The binder covered a largely nonpolar surface on the ethyl tert-butyl ether degradation protein EthD from Variovorax. This surface took in an alanine-rich helix, a short loop leading into a strand, and residues near both ends of the chain.

Target sequence: MIKVSVMYPYAAGARFDHAYYRERHMPMMKRLLGAACLYYMVDKGISGRGVGTDPAYIAKCDFVCTSVDAYRAASAQHQEEIRGDIANYTDIQPMVQISEVVVERSEV

Starting binder, an 87-residue minibinder: DLLARKLAKAVPKLFKKLLKQAKKSKRAQRILRLIEKALQDDIKDYARKMKKAGKGGKKKRAKIKRNFLAVFRAVVKGAIELARRHQ

Backbone model:
Amino acid sequence: MIKVSVMYPYAAGARFDHAYYRERHMPMMKRLLGAACLYYMVDKGISGRGVGTDPAYIAKCDFVCTSVDAYRAASAQHQEEIRGDIANYTDIQPMVQISEVVVERSEV
Amino acid sequence: DLLARKLAKAVPKLFKKLLKQAKKSKRAQRILRLIEKALQDDIKDYARKMKKAGKGGKKKRAKIKRNFLAVFRAVVKGAIELARRHQ
Repeated sequence: MIKVSVMYPYAAGARFDHAYYRERHMPMMKRLLGAACLYYMVDKGISGRGVGTDPAYIAKCDFVCTSVDAYRAASAQHQEEIRGDIANYTDIQPMVQISEVVVERSEV
Repeated sequence: DLLARKLAKAVPKLFKKLLKQAKKSKRAQRILRLIEKALQDDIKDYARKMKKAGKGGKKKRAKIKRNFLAVFRAVVKGAIELARRHQ
């Protein structure tokens, strides 16, 4: 399994509409990715390591996908729609990383 | 659509085998069940798009089929590899 992480760097005063991202953009992404995406997570930044510090990211998401090929095959079909929706919630340039999920542990 | 009906029947048969392969990992089996459901949802969506496009012409239907199969094949390949890693 692989994870596609999209991270929005924190910048004081930068616009990020968390409600739109959570309620509109991310459900659209799941629909467009279809079976390539098993599930996703959406994070709102709280802080860095130290108490009271700014987070590295104001927001991020993770798409858990079966493979890089599956993610790319799905996302390539919708690039303009995905790109066009970003302005509806932010002007921040995201950072993107594709990772292999090496270990995932559950408490139960 | 004929392809949609064939794949809807083939997917459960394949995933029965994949679940047996992955019997050592409850997590892998859980993921395989999620993949199977997601593939069935994509097949239904493909069938709906093909029916809607039937009035739109041959090129539109060919594109819908090509796009569906690109994702379908990649997802199935990933599921097979997941099951093999956990046998």

The binder's second helix ran across the target's G34, A35, L38 and T66, reaching M1 and E104. Its third helix lay against the target helix spanning D69 to Q77. All structures and shifts in binding described here were computed by a model, and none was measured. Each mutant was built on and compared with the template, the best design up to that point.

## Mutant 1: V75->L

V75, on the binder's third helix, rested against the target's A35. With leucine there, predicted affinity fell sharply. The model could not place the binder reliably, perhaps because the longer side chain did not fit where valine had.

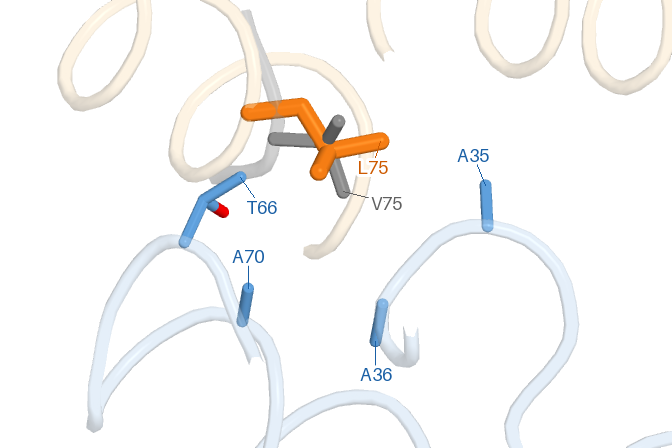
V75->L near target A35, A36, T66 and A70, with the old side chain gray, the new one orange and target residues blue. Each close-up shows one of several predicted models, with close polar atoms joined by dashes; the text counts only contacts that most of the models share.

## Mutant 2: L39->I and V71->E

The binder's L39, on helix 2, only grazed target A35, while V71, on helix 3, sat against target A73 and A74. The pair brought a steep fall in predicted affinity and left the binding geometry uncertain. Burying a carboxylate against alanines would be costly, though the isoleucine may also have contributed.

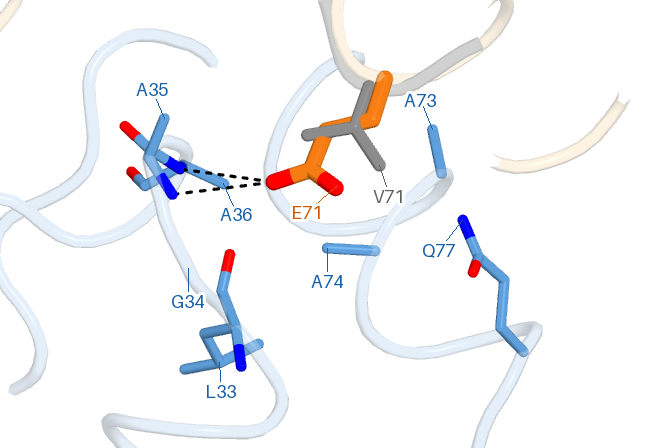
V71->E beside target A73, A74 and Q77.

## Mutant 3: D1->N

D1, at the binder's N-terminus, had no lasting contact with the target. Predicted affinity held about level. The asparagine made none either, so the lost charge probably lay too far away to matter.

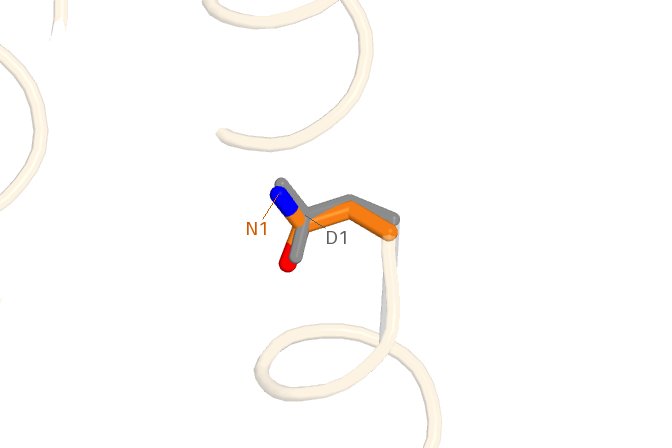
D1->N, with no target residue near enough to draw.

## Mutant 4: I31->K and K44->R

On the binder's second helix, I31 touched target M1, and K44 had no consistent partner. Predicted affinity rose, and this mutant became the template. K31 kept the M1 contact and formed a salt bridge with target E104, while the binder's R27 lost its own bridge and packing there. R44 stayed clear of the target. Lysine was the likelier contributor, since its hydrocarbon stem can lie against methionine while its amine reaches an acid, but it was not tested alone.

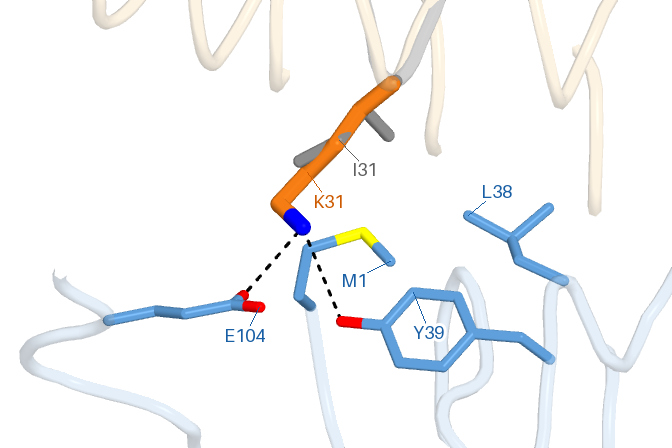
I31->K among target M1, L38, Y39 and E104.

## Mutant 5: G78->A

G78, in the binder's third helix, made only glancing contact with target T66. Adding a methyl group raised predicted affinity, and the change was carried forward. A78 settled against T66, although a salt bridge from binder R85 to target E100 disappeared. Alanine probably filled a small gap, and it also favors a helix more than glycine does.

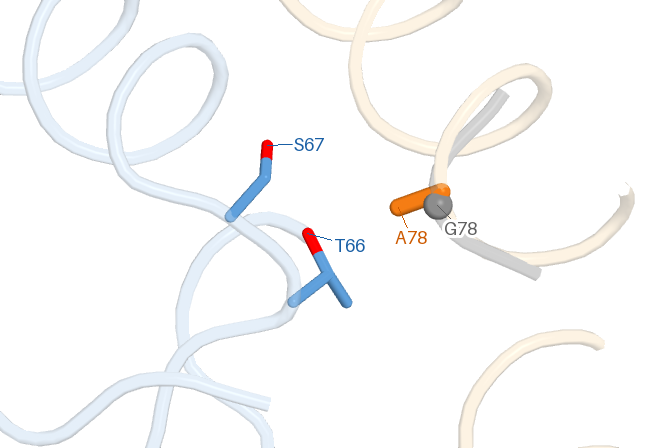
G78->A next to target T66 and S67.

## Mutant 6: A78->M

The binder's new A78, in contact with target T66, was replaced by methionine. Predicted affinity fell a long way. M78 still touched T66 and gained no other partner, which suggests that the gap had room for little more than a methyl group.

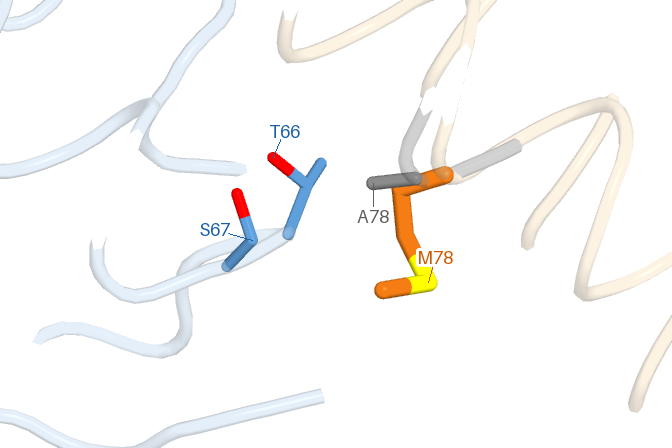
A78->M alongside target T66 and S67.

## Mutant 7: R27->K and A38->G

In the template, binder R27 paired with target E107 but lay near the like charge of R105. Binder A38, also on helix 2, leaned on target A35. Together the changes produced a rise in predicted affinity, and both entered the template.

K27 hydrogen-bonded to the backbone of target E104, and G38 only brushed A35. Binder K31, L39 and V75 gained contacts with target L38, A35 and A36, respectively. Losing a methyl may have let the helices sit closer, or lysine may have eased the repulsion; the two effects were not separated.

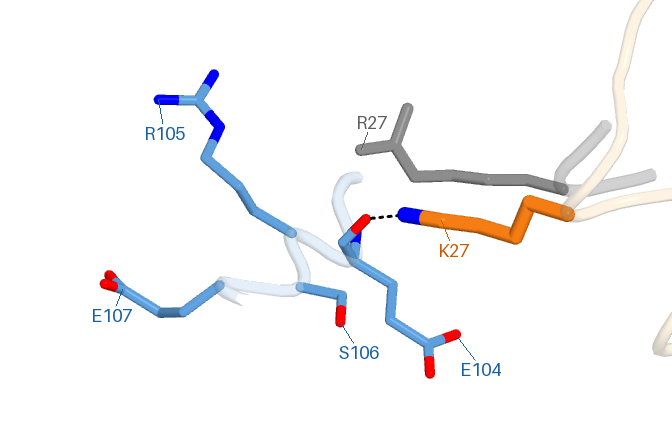
R27->K by target E104, R105, S106 and E107.

## Mutant 8: I35->L and V71->L

The binder's I35, on helix 2, spanned target L38 and T66, and V71 met target A73 and A74. Although both stayed hydrophobic, predicted affinity fell heavily, and no dependable arrangement of the complex emerged. Leucine branches farther from the backbone than either original residue, so shape may have mattered at one or both sites.

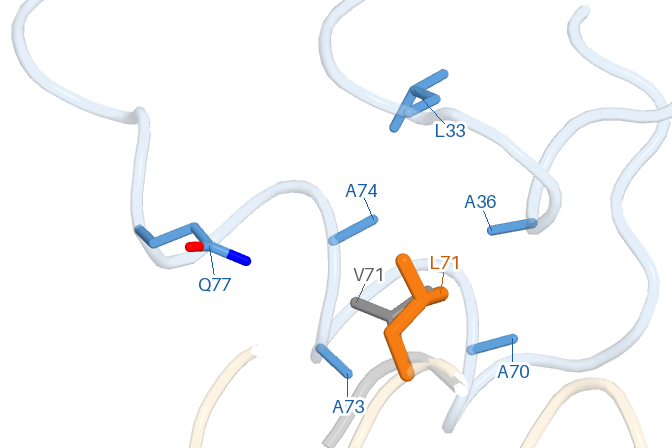
V71->L facing target A70, A73, A74 and Q77.

## Mutant 9: A78->L

Leucine replaced the binder alanine that sat against target T66. A large fall in predicted affinity followed. L78 kept that contact, but binder V75 came away from target A36. As with methionine, the extra bulk probably did not fit, and here it may have propped up the third helix.

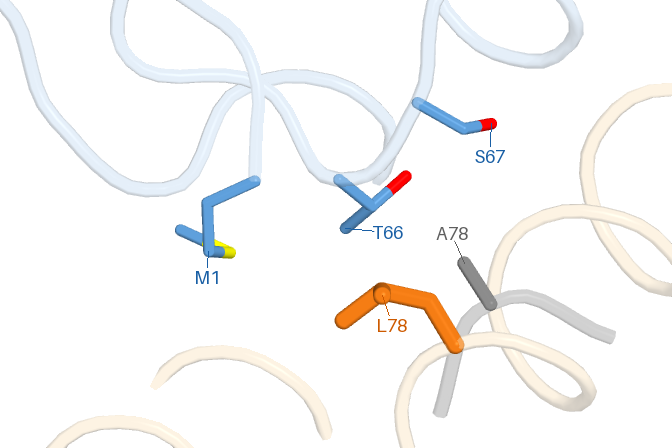
A78->L near target M1, T66 and S67.

## Mutant 10: L34->W and A74->I

Binder L34, on helix 2, lay against target L38, and binder A74, on helix 3, against target D69 and A70. Enlarging both sent predicted affinity far down. W34 added target Y39 and I74 kept its partners, but binder V75 and A78 lost touch with target A36 and T66. Those losses along helix 3 suggest that isoleucine acted as a wedge, though tryptophan could have shared responsibility.

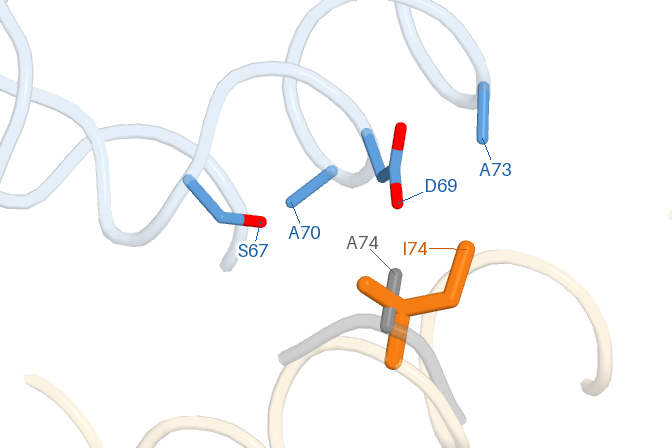
A74->I opposite target S67, D69, A70 and A73.

## Mutant 11: L39->N and V71->D

By now the binder's L39 rested on target A35, and V71 still lay against target A73 and A74. Predicted affinity fell steeply, with the binder's position left in doubt. Either polar replacement could have paid a price for shedding water against methyl groups that offer no hydrogen bonds.

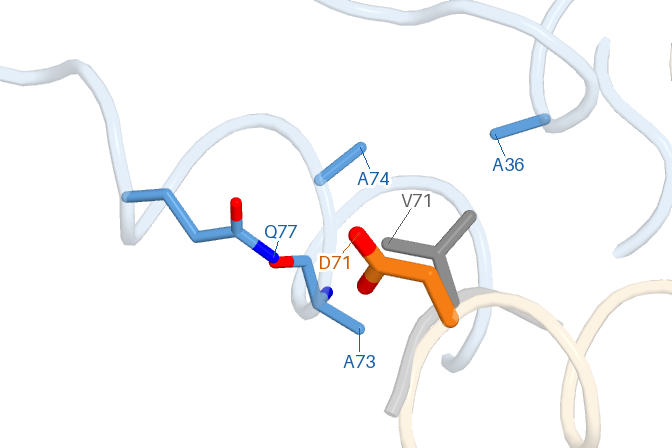
V71->D, laid onto the template's pose, near target A36, A73, A74 and Q77.

## Mutant 12: D42->Q and A78->H

The binder's D42, on helix 2, lay against target G34 and A35 and hydrogen-bonded to the A35 backbone; A78 touched target T66. This combination caused a marked fall in predicted affinity. Q42 lost the hydrogen bond and only skimmed A35. H78 kept T66, bonded to its backbone and reached target M1, but binder V75 left target A36. The added contacts apparently could not offset crowding at 78, the loss of aspartate, or both.

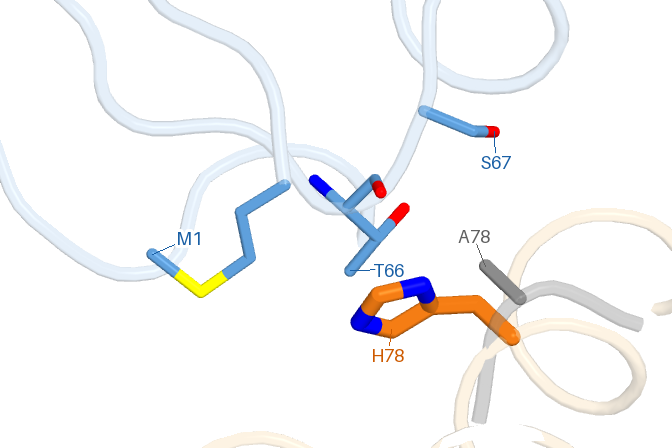
H78 from the A78->H change, beside target M1, T66 and S67.

## Mutant 13: I35->V

Binder I35, touching target L38 and T66, was shortened by one carbon. Predicted affinity was essentially unchanged, and the template kept isoleucine. V35 retained L38 but no longer reached T66, so that second contact seemed to contribute little.

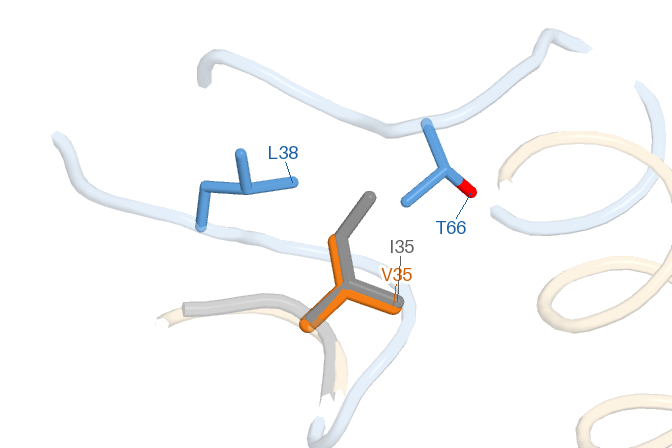
I35->V with target L38 and T66.

## Mutant 14: I35->R

The same binder isoleucine, between target L38 and T66, was exchanged for arginine. Down went predicted affinity, by a wide margin. R35 touched both residues, but binder V75 lost target A36. A long, charged side chain probably suited this uncharged spot poorly, whereas compact isoleucine and valine both fitted.

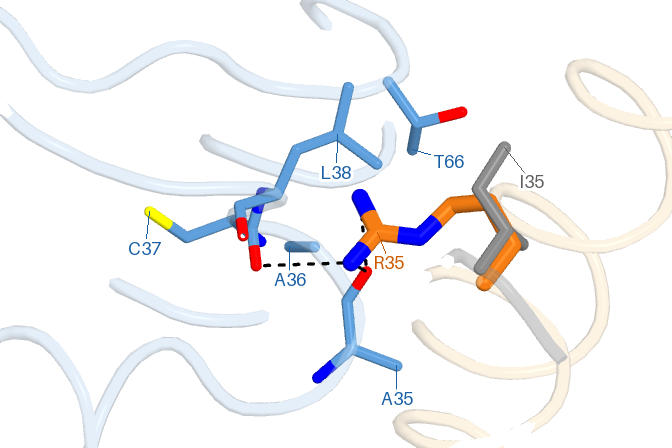
I35->R among target A35, A36, L38 and T66.

## Mutant 15: K27->R and D42->R

Binder K27 hydrogen-bonded to the target backbone at E104, and D42 did so at A35 while also touching G34. With two arginines, predicted affinity fell greatly. R27 preserved its bond, but R42 lost the other and only brushed target R31, G34 and A35. Binder L39 and V75 also parted from target A35 and A36. This pattern points toward position 42, where a bulky cation near target R31 may have disturbed the loop contacts, although neither change was isolated.

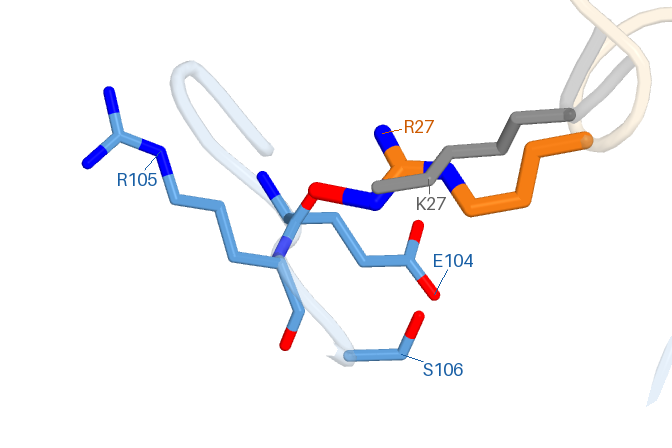
K27->R close to target E104, R105 and S106.

## Mutant 16: L34->M

Methionine replaced binder L34, which rested against target L38. There was no appreciable shift in predicted affinity, so leucine stayed. M34 reached target Y39 as well as L38, but the extra contact brought no evident benefit.

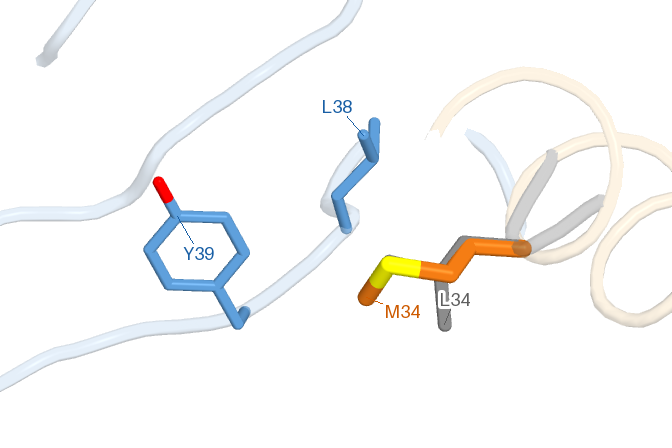
L34->M against target L38 and Y39.

## What the predictions favor

The best design overall was mutant 7, carrying R27->K, I31->K, A38->G, K44->R and G78->A. Its predicted affinity was far above that of the starting binder, and its interface was modelled with confidence.

Final binder: DLLARKLAKAVPKLFKKLLKQAKKSKKAQRKLRLIEKGLQDDIRDYARKMKKAGKGGKKKRAKIKRNFLAVFRAVVKAAIELARRHQ

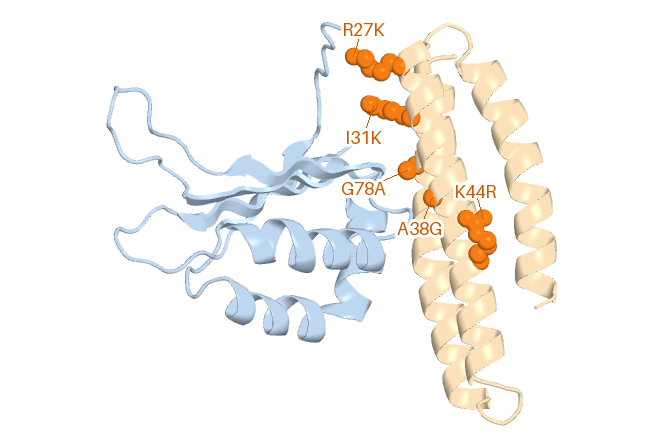
The final complex, with the target pale blue, the binder pale orange and side chains that differ from the start as orange spheres.

On the binder's third helix, the predictions favored small nonpolar side chains: valine at 75 against target A35 and A36, and alanine at 78 against T66. V71 and A74 covered the target helix, with N67 bonding through its backbone to target Q77. Every mutant altering 71 or 74 had much lower predicted affinity, though each carried a second change.

On the second helix, they favored isoleucine or valine at 35 and leucine or methionine at 34, both against target L38. L39 and D42 held the loop at target A35, the aspartate through a hydrogen bond to its backbone. Lysines at 27 and 31 engaged target E104; they and G38 were supported only as parts of paired changes.

The predictions argued against anything bulkier than alanine at 78, leucine at 75 and arginine at 35, and less directly against acids at 71 or longer replacements for D42. Overall, they favored close-fitting nonpolar residues in the center of the interface, with charged groups at the edges where they had a partner.